# Mutating a nanobody against a Muribaculaceae caspase family protein

The target was a caspase family protein from Muribaculaceae, possibly a single domain of it: MSDTFALIIGNNSYFEPFNLNNAIFDAQAIKNVFVNLGYDVVEYYDVDIAHIVEVLRVIKEKIKNYKHFILYYAGHGMECRGINYLPAIDCQLQFADEYSLSHQSIGLNEIMKILNENTEM

The starting binder was a 113-residue nanobody: QVQLQESGGGLVQPGGSLRLSCAASGTIVELNLVGWYRQAPGKERELVASINSNGVKLYAESVEGRFTISRDNVKNTLYLQMNSLKPEDTAMYYCRDEYNESWGQGTQVTVSS

Modelled complex:
């Protein structure tokens, strides 16, 4: 059993013009490196809005059992007024604003909040 | 019909800065989703940064933290501030209006010691 949990996310299939060709390939390559190092790995590809809650739930549950947590994200990052978002593939990026991003993205602030809550354990 | 004209390219040393401009003109100019692309010799054209009408910005990972996209809707002008330039940033830089599918003619950026 490893001391390290790694979460791998790779997203290609955004709406045009934001589609990517290599993010999933890059994420799979990094996943293979982490598996060979003996880390426990969970991987998600082309994460849509409907599955954001599951990704966050997995992070919350897994970090309790490991000394180290690694997030590898290959995909678009969006910035609005100083806040960074990791949008789901079906987020309407062309028309996005702060409100839609907060509901259609994995928020880096939410991940950090989950991590901070577990430092009290 | 929207016409796009880039400017501000040039030769710069590694670690230097450049500011690119893209002026939009035409009969009716309404910019919604606009962006900067680049193409290095022998490579495909890639998105560098984009900004929509709500001010939401996207950056390629290779330029995050070094480049800043902005727009002036009164002047219909798109900007790319490029700091901490690296030889890998050498490319022809194009602006694009995604709605009208219009490209500028490009401005060359060369980063060389």

The site consisted mostly of target loops, at Pro17 and Phe18 and from Leu93 to Asp97, plus a short strand from Met78 to Cys80. The nanobody's CDR2 lay against the strand and the longer loop, while CDR1 and CDR3 reached Pro17.

Every structure and binding outcome here was computed, and none was measured. Numbering is sequential along each chain. Each candidate was made by mutating the baseline, meaning the best nanobody up to that point.

## Lysine 57 to arginine, glutamate 98 to isoleucine

This pair was predicted to improve binding and became the baseline. Arg57 kept the backbone hydrogen bond to target Glu79 and added a salt bridge to it. Ile98 offered target Pro17 a nonpolar partner, and binder Tyr99 gained packing against target Pro17 and Gln94. Either mutation could have supplied the benefit.

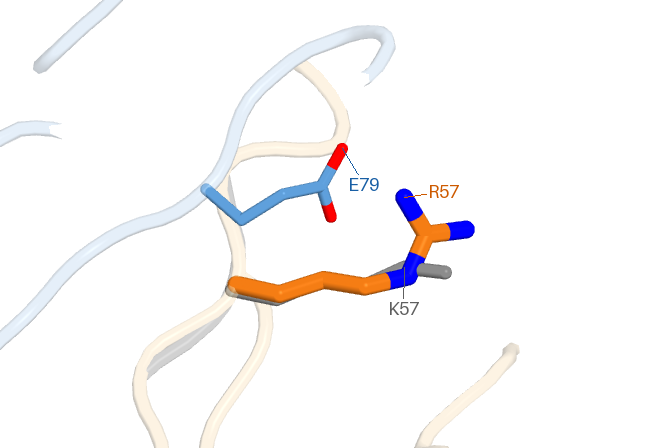
Lysine 57 to arginine beside target Glu79, with the old side chain gray, the new one orange and the target blue. These views use one predicted model apiece and draw its polar contacts as dashes; some don't hold up in repeat predictions, and the text doesn't count them.

## Leucine 33 to methionine, valine 56 to lysine

Computed binding went down sharply, and no reliable pose emerged. Leu33 had touched target Phe18 and Gln94, while Val56 had nestled among target Met78, Cys80, Ala96, Asp97 and Leu101. A long, charged lysine probably suited that largely nonpolar patch poorly, though methionine may have contributed.

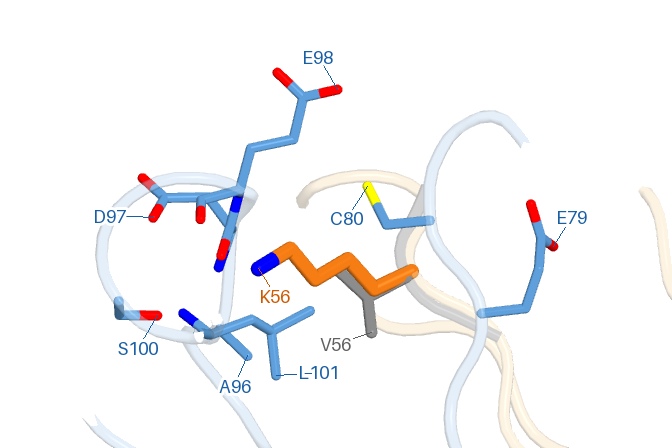
Valine 56 to lysine, overlaid on the baseline pose near target Cys80, Ala96 and Leu101.

## Asparagine 52 to threonine, asparagine 54 to aspartate

The candidate ranked far worse and could not be placed with confidence. Asn52 had hydrogen-bonded to the target backbone at Leu93, Gln94 and Ala96, and Asn54 at Phe95 and Ala96. Threonine is shorter and aspartate lacks the amide donor, so either could have disrupted this network.

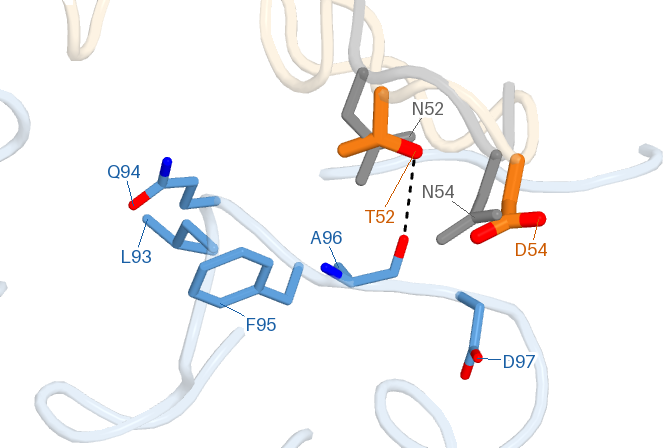
Asparagine 52 to threonine and asparagine 54 to aspartate, beside target Leu93 through Asp97.

## Leucine 33 to phenylalanine, isoleucine 98 to phenylalanine

These mutations were computed to be unfavorable. The rings reached only the target residues their predecessors had, and binder Tyr99 lost its packing on target Pro17 and Gln94, possibly through crowding. Gains elsewhere, including a backbone hydrogen bond from binder Tyr59 to target Gly77, did not compensate.

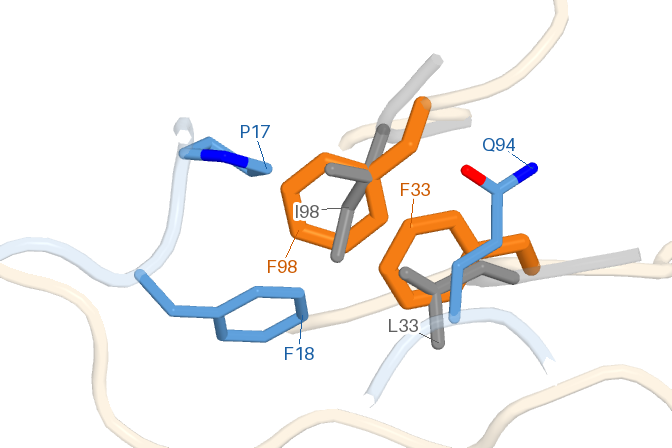
Leucine 33 and isoleucine 98 to phenylalanine, near target Pro17, Phe18 and Gln94.

## Asparagine 32 to glutamine, tyrosine 99 to phenylalanine

Together these were expected to reduce affinity. Asn32 had only grazed target Gln94, whereas the longer Gln32 reached target Phe95. Phe99 stayed against target Gln94 but lost Pro17. This exchange of contacts did not clearly explain the decline.

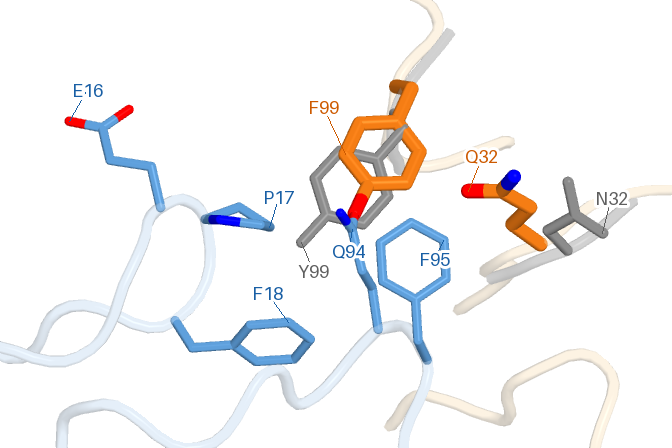
Asparagine 32 to glutamine and tyrosine 99 to phenylalanine, near target Pro17, Gln94 and Phe95.

## Valine 56 to serine

This single mutation was predicted to impair binding severely, leaving no dependable pose. Valine had filled the space between target Met78, Cys80, Ala96 and Leu101. In this background, a small polar serine apparently could not replace that packing.

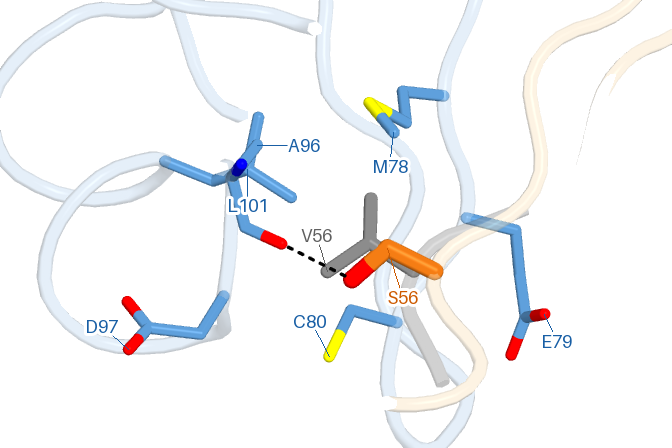
Valine 56 to serine among target Met78, Cys80, Ala96 and Leu101.

## Asparagine 54 to leucine, tyrosine 99 to leucine

Computed binding fell steeply, and the complex became uncertain. Leucine could not reproduce Asn54's side-chain hydrogen bonding to the target backbone, and the other leucine replaced a ring resting on target Pro17 and Gln94. The two effects could not be separated.

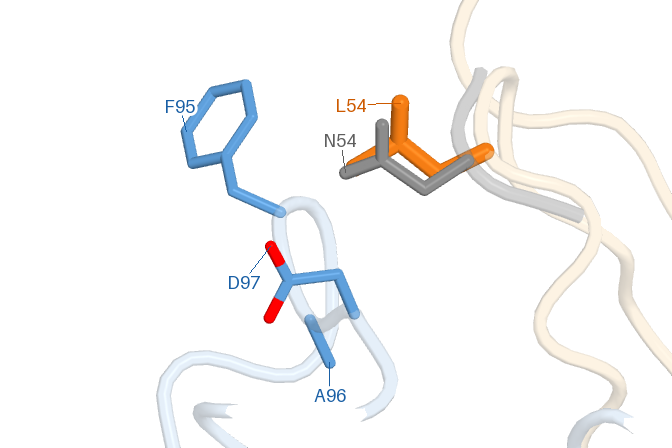
Asparagine 54 to leucine beside target Phe95, Ala96 and Asp97.

## Tyrosine 99 to aspartate

The candidate ranked better and was carried forward. Asp99 gave up tyrosine's packing and only brushed target Gln94. Binder Asn32 gained a hydrogen bond to the target's Gln94 backbone and contact with Phe95, while binder Asn52 lost its bond to target Leu93. Removing the ring may have let CDR1 settle closer.

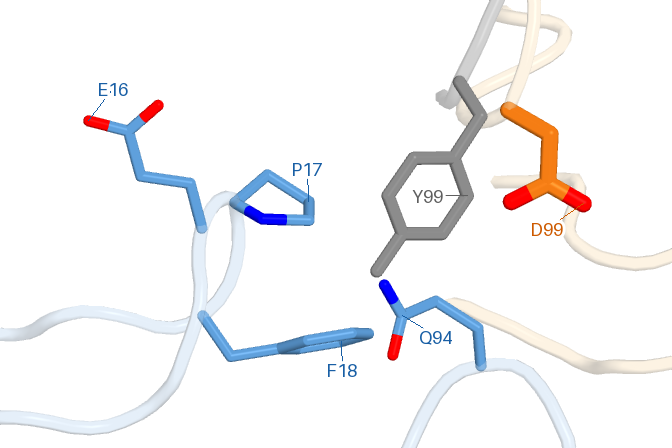
Tyrosine 99 to aspartate near target Pro17 and Gln94.

## Glycine 55 to aspartate, valine 56 to serine

Computed binding went up, and both mutations joined the baseline. Ser56 kept contact with target Met78 and Cys80, lost Asp97 and Leu101, and hydrogen-bonded to the Ala96 backbone. Asp55, like glycine, hardly met the target. Binder Asn52 regained its bond to target Leu93, although binder Asn32 and Asn54 gave up some hydrogen bonding.

Serine alone had been strongly unfavorable, so its value seemingly depended on Asp55, the previously adopted Asp99, or both.

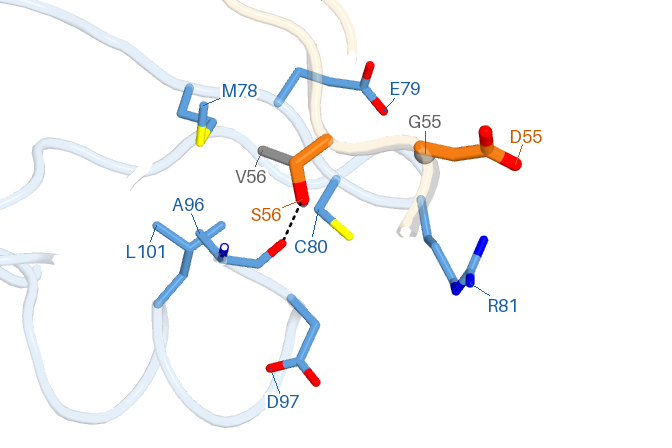
Glycine 55 to aspartate and valine 56 to serine, near target Met78, Cys80 and Ala96.

## Asparagine 52 to methionine, arginine 57 to tyrosine

This pair was computed to be highly unfavorable, with no convincing pose. Methionine lacked the amide that had bonded to the target backbone at Leu93 and Ala96, and tyrosine lacked the charge that had paired with target Glu79. Either loss could have been decisive.

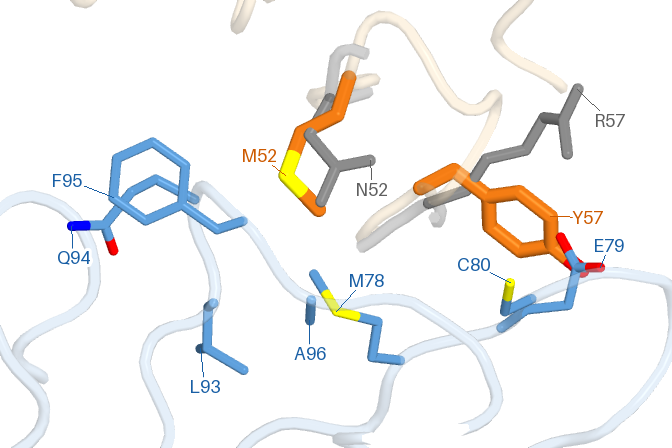
Asparagine 52 to methionine and arginine 57 to tyrosine, overlaid on the baseline pose near target Glu79, Leu93 and Ala96.

## Asparagine 54 to alanine

Predicted binding was essentially unchanged, and the baseline kept asparagine. Ala54 still touched target Asp97 but lost the hydrogen bond to the Phe95 backbone, suggesting that this bond was worth little here.

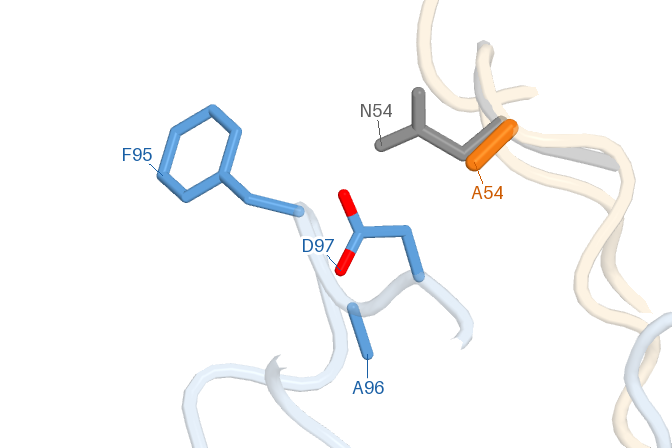
Asparagine 54 to alanine beside target Phe95, Ala96 and Asp97.

## Serine 56 to threonine, arginine 57 to serine

A large reduction in affinity was expected. Thr56 preserved serine's contacts and added packing on target Ala96. Ser57 retained the backbone bond to target Glu79 but lost the salt bridge. That loss was the likelier cause, although threonine was not tested alone.

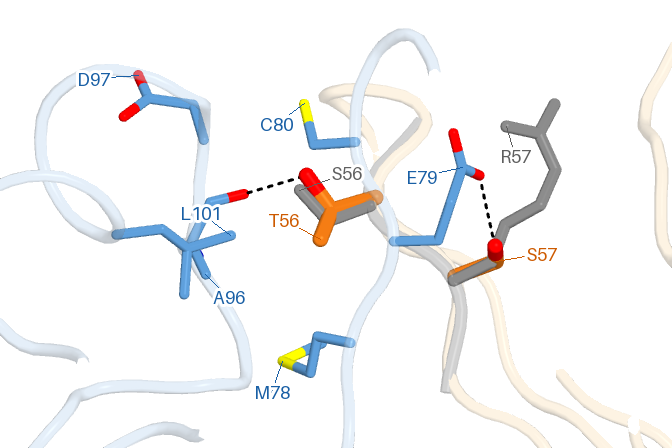
Serine 56 to threonine and arginine 57 to serine, near target Met78, Glu79 and Ala96.

## Aspartate 55 to threonine, serine 56 to histidine

This candidate ranked far below the baseline and had no trustworthy pose. Histidine's ring may have been too bulky where serine had bonded to target Ala96. Asp55 had made little contact, but its removal could have altered the loop's shape.

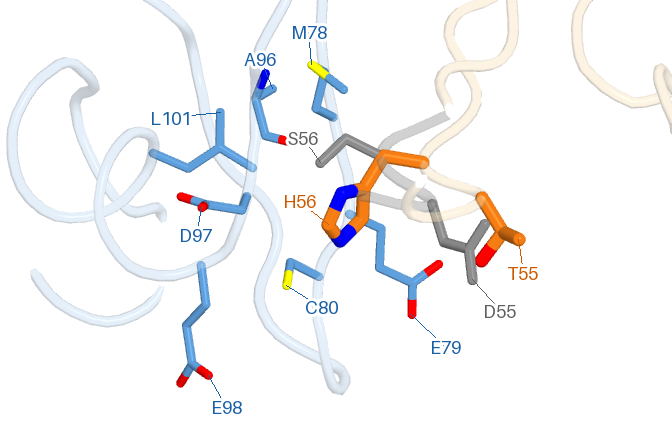
Aspartate 55 to threonine and serine 56 to histidine, near target Met78, Cys80 and Ala96.

## Serine 50 to aspartate, serine 56 to glycine

These were predicted to impair binding greatly, and the nanobody's placement was unresolved. Ser50 had lain at the edge of target Phe18, plausibly a poor place for a charge. Glycine removed the side chain that had fitted against target Met78, Cys80 and Ala96.

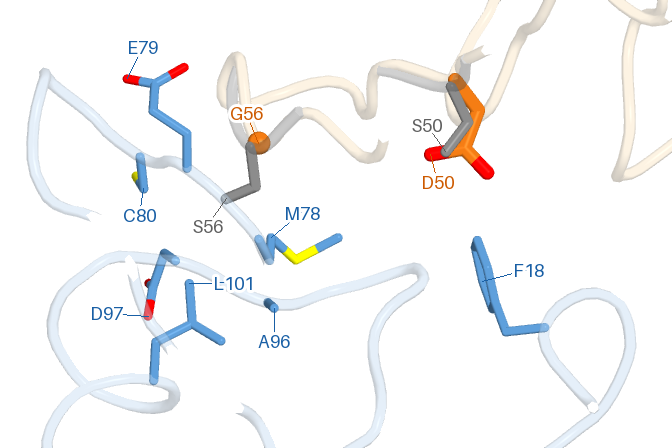
Serine 50 to aspartate and serine 56 to glycine, overlaid on the baseline pose near target Phe18, Met78 and Ala96.

## Leucine 58 to glycine

Computed binding dropped heavily, with no well-defined complex. Leu58 had bridged target Phe18, His76 and Met78. Glycine presumably left that surface uncovered and may also have loosened the binder's backbone.

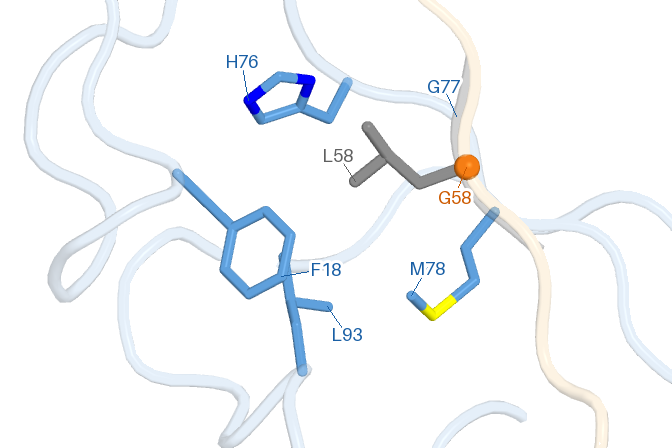
Leucine 58 to glycine, overlaid on the baseline pose near target Phe18, His76 and Met78.

## Leucine 31 to aspartate, tyrosine 59 to alanine

The pair was expected to enhance affinity and became the new baseline. Before and after, position 31 had no stable target contact and position 59 merely skimmed target Gly77. Binder Leu33 gained packing on target Pro17, while binder Ser56 lost target Cys80. These shifts did not readily explain the gain.

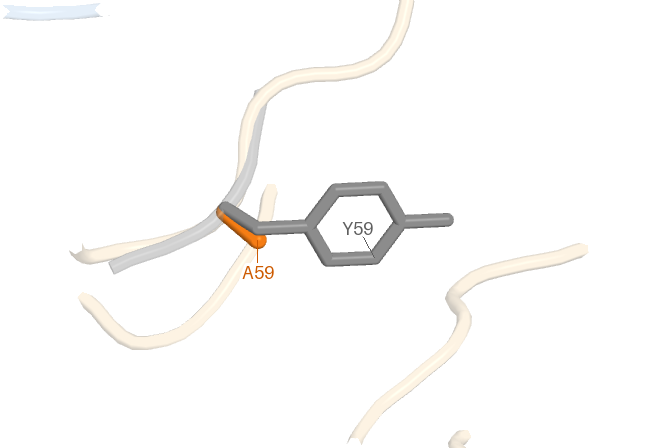
Tyrosine 59 to alanine, with no target residue near enough to draw.

## Arginine 57 to tyrosine, leucine 58 to alanine

The candidate ranked much worse and yielded no reliable pose. It removed the charge facing target Glu79 and most of the side chain covering target Phe18, His76 and Met78. Both losses probably mattered.

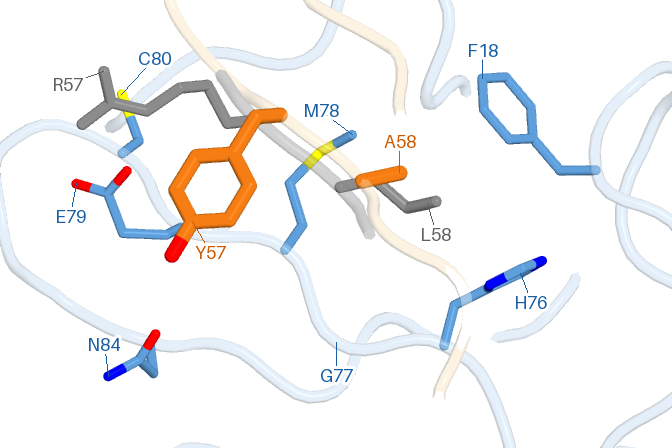
Arginine 57 to tyrosine and leucine 58 to alanine, overlaid on the baseline pose near target Phe18, Met78 and Glu79.

## Serine 56 to methionine, arginine 57 to lysine

This combination was computed to be unfavorable. Met56 reached target Cys80, Tyr85, Asp97, Glu98 and Leu101 but abandoned Met78 and the Ala96 hydrogen bond. Lys57 kept the backbone bond to target Glu79 without forming the salt bridge. Broader packing apparently did not repay the polar losses.

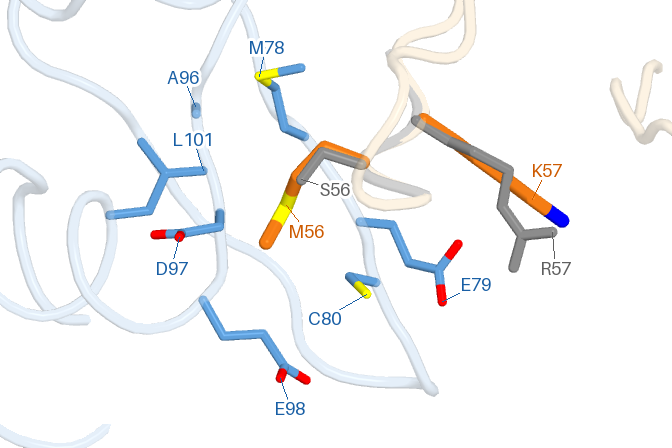
Serine 56 to methionine and arginine 57 to lysine, near target Glu79, Ala96 and Leu101.

## Asparagine 54 to lysine, leucine 58 to threonine

Computed binding stayed about level, and neither mutation was adopted. Lys54 packed against target Ala96 and Asp97 without the Phe95 hydrogen bond. Thr58 held only target Met78, and binder Glu61 came near the like-charged target Asp26. Threonine may have been an adequate substitute, or lysine may have offset its cost.

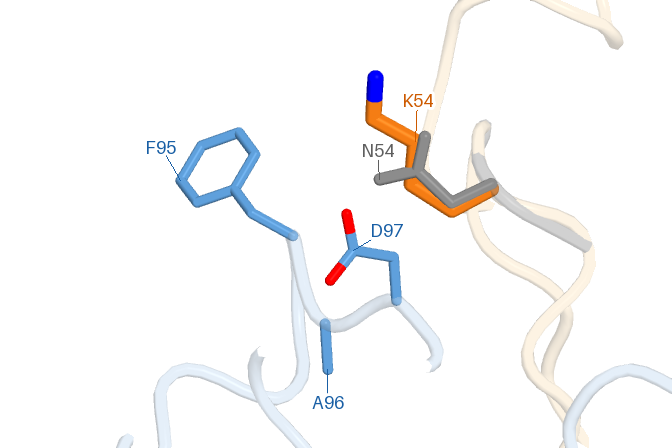
Asparagine 54 to lysine beside target Phe95, Ala96 and Asp97.

## The resulting nanobody and what the target favored

The best design overall was: QVQLQESGGGLVQPGGSLRLSCAASGTIVEDNLVGWYRQAPGKERELVASINSNDSRLAAESVEGRFTISRDNVKNTLYLQMNSLKPEDTAMYYCRDIDNESWGQGTQVTVSS

It carried Asp31, Asp55, Ser56, Arg57, Ala59, Ile98 and Asp99, and ranked far better than the start. Its interface was confidently predicted, with Asp99 hydrogen-bonded to target Gln94.

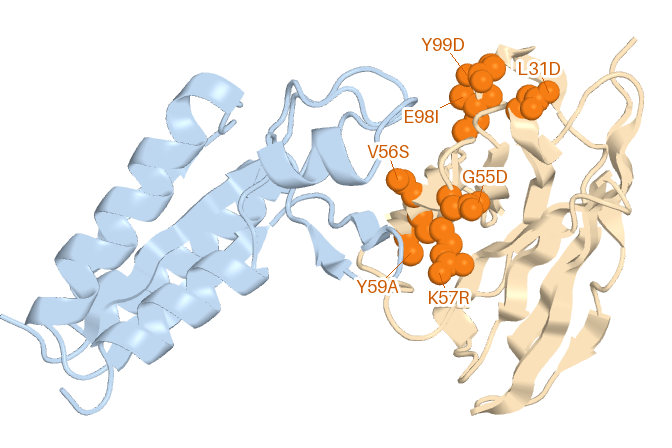
The final complex, with the target pale blue, the binder pale orange and the mutated side chains as orange spheres.

The predictions favored an interface centered on CDR2. Binder Asn52 supplied an amide for the target's loop backbone, and Arg57 formed a salt bridge with target Glu79 that lysine did not. Every candidate replacing either ranked worse, though always with a second mutation present. Position 58 needed a side chain against target Met78, with leucine also covering Phe18 and His76.

Position 56 preferred a compact residue: valine initially, then serine alongside Asp55 and Asp99. Position 54 was more forgiving and accepted alanine. Near target Pro17 and Phe18, the predictions favored aliphatic Leu33 and Ile98 over a pair of aromatic rings, and aspartate over tyrosine at 99.

They argued against bulky residues at 56, glycine at 58, and giving up Asn52 or Arg57. They also cautioned against dismissing a mutation after seeing it in only one background.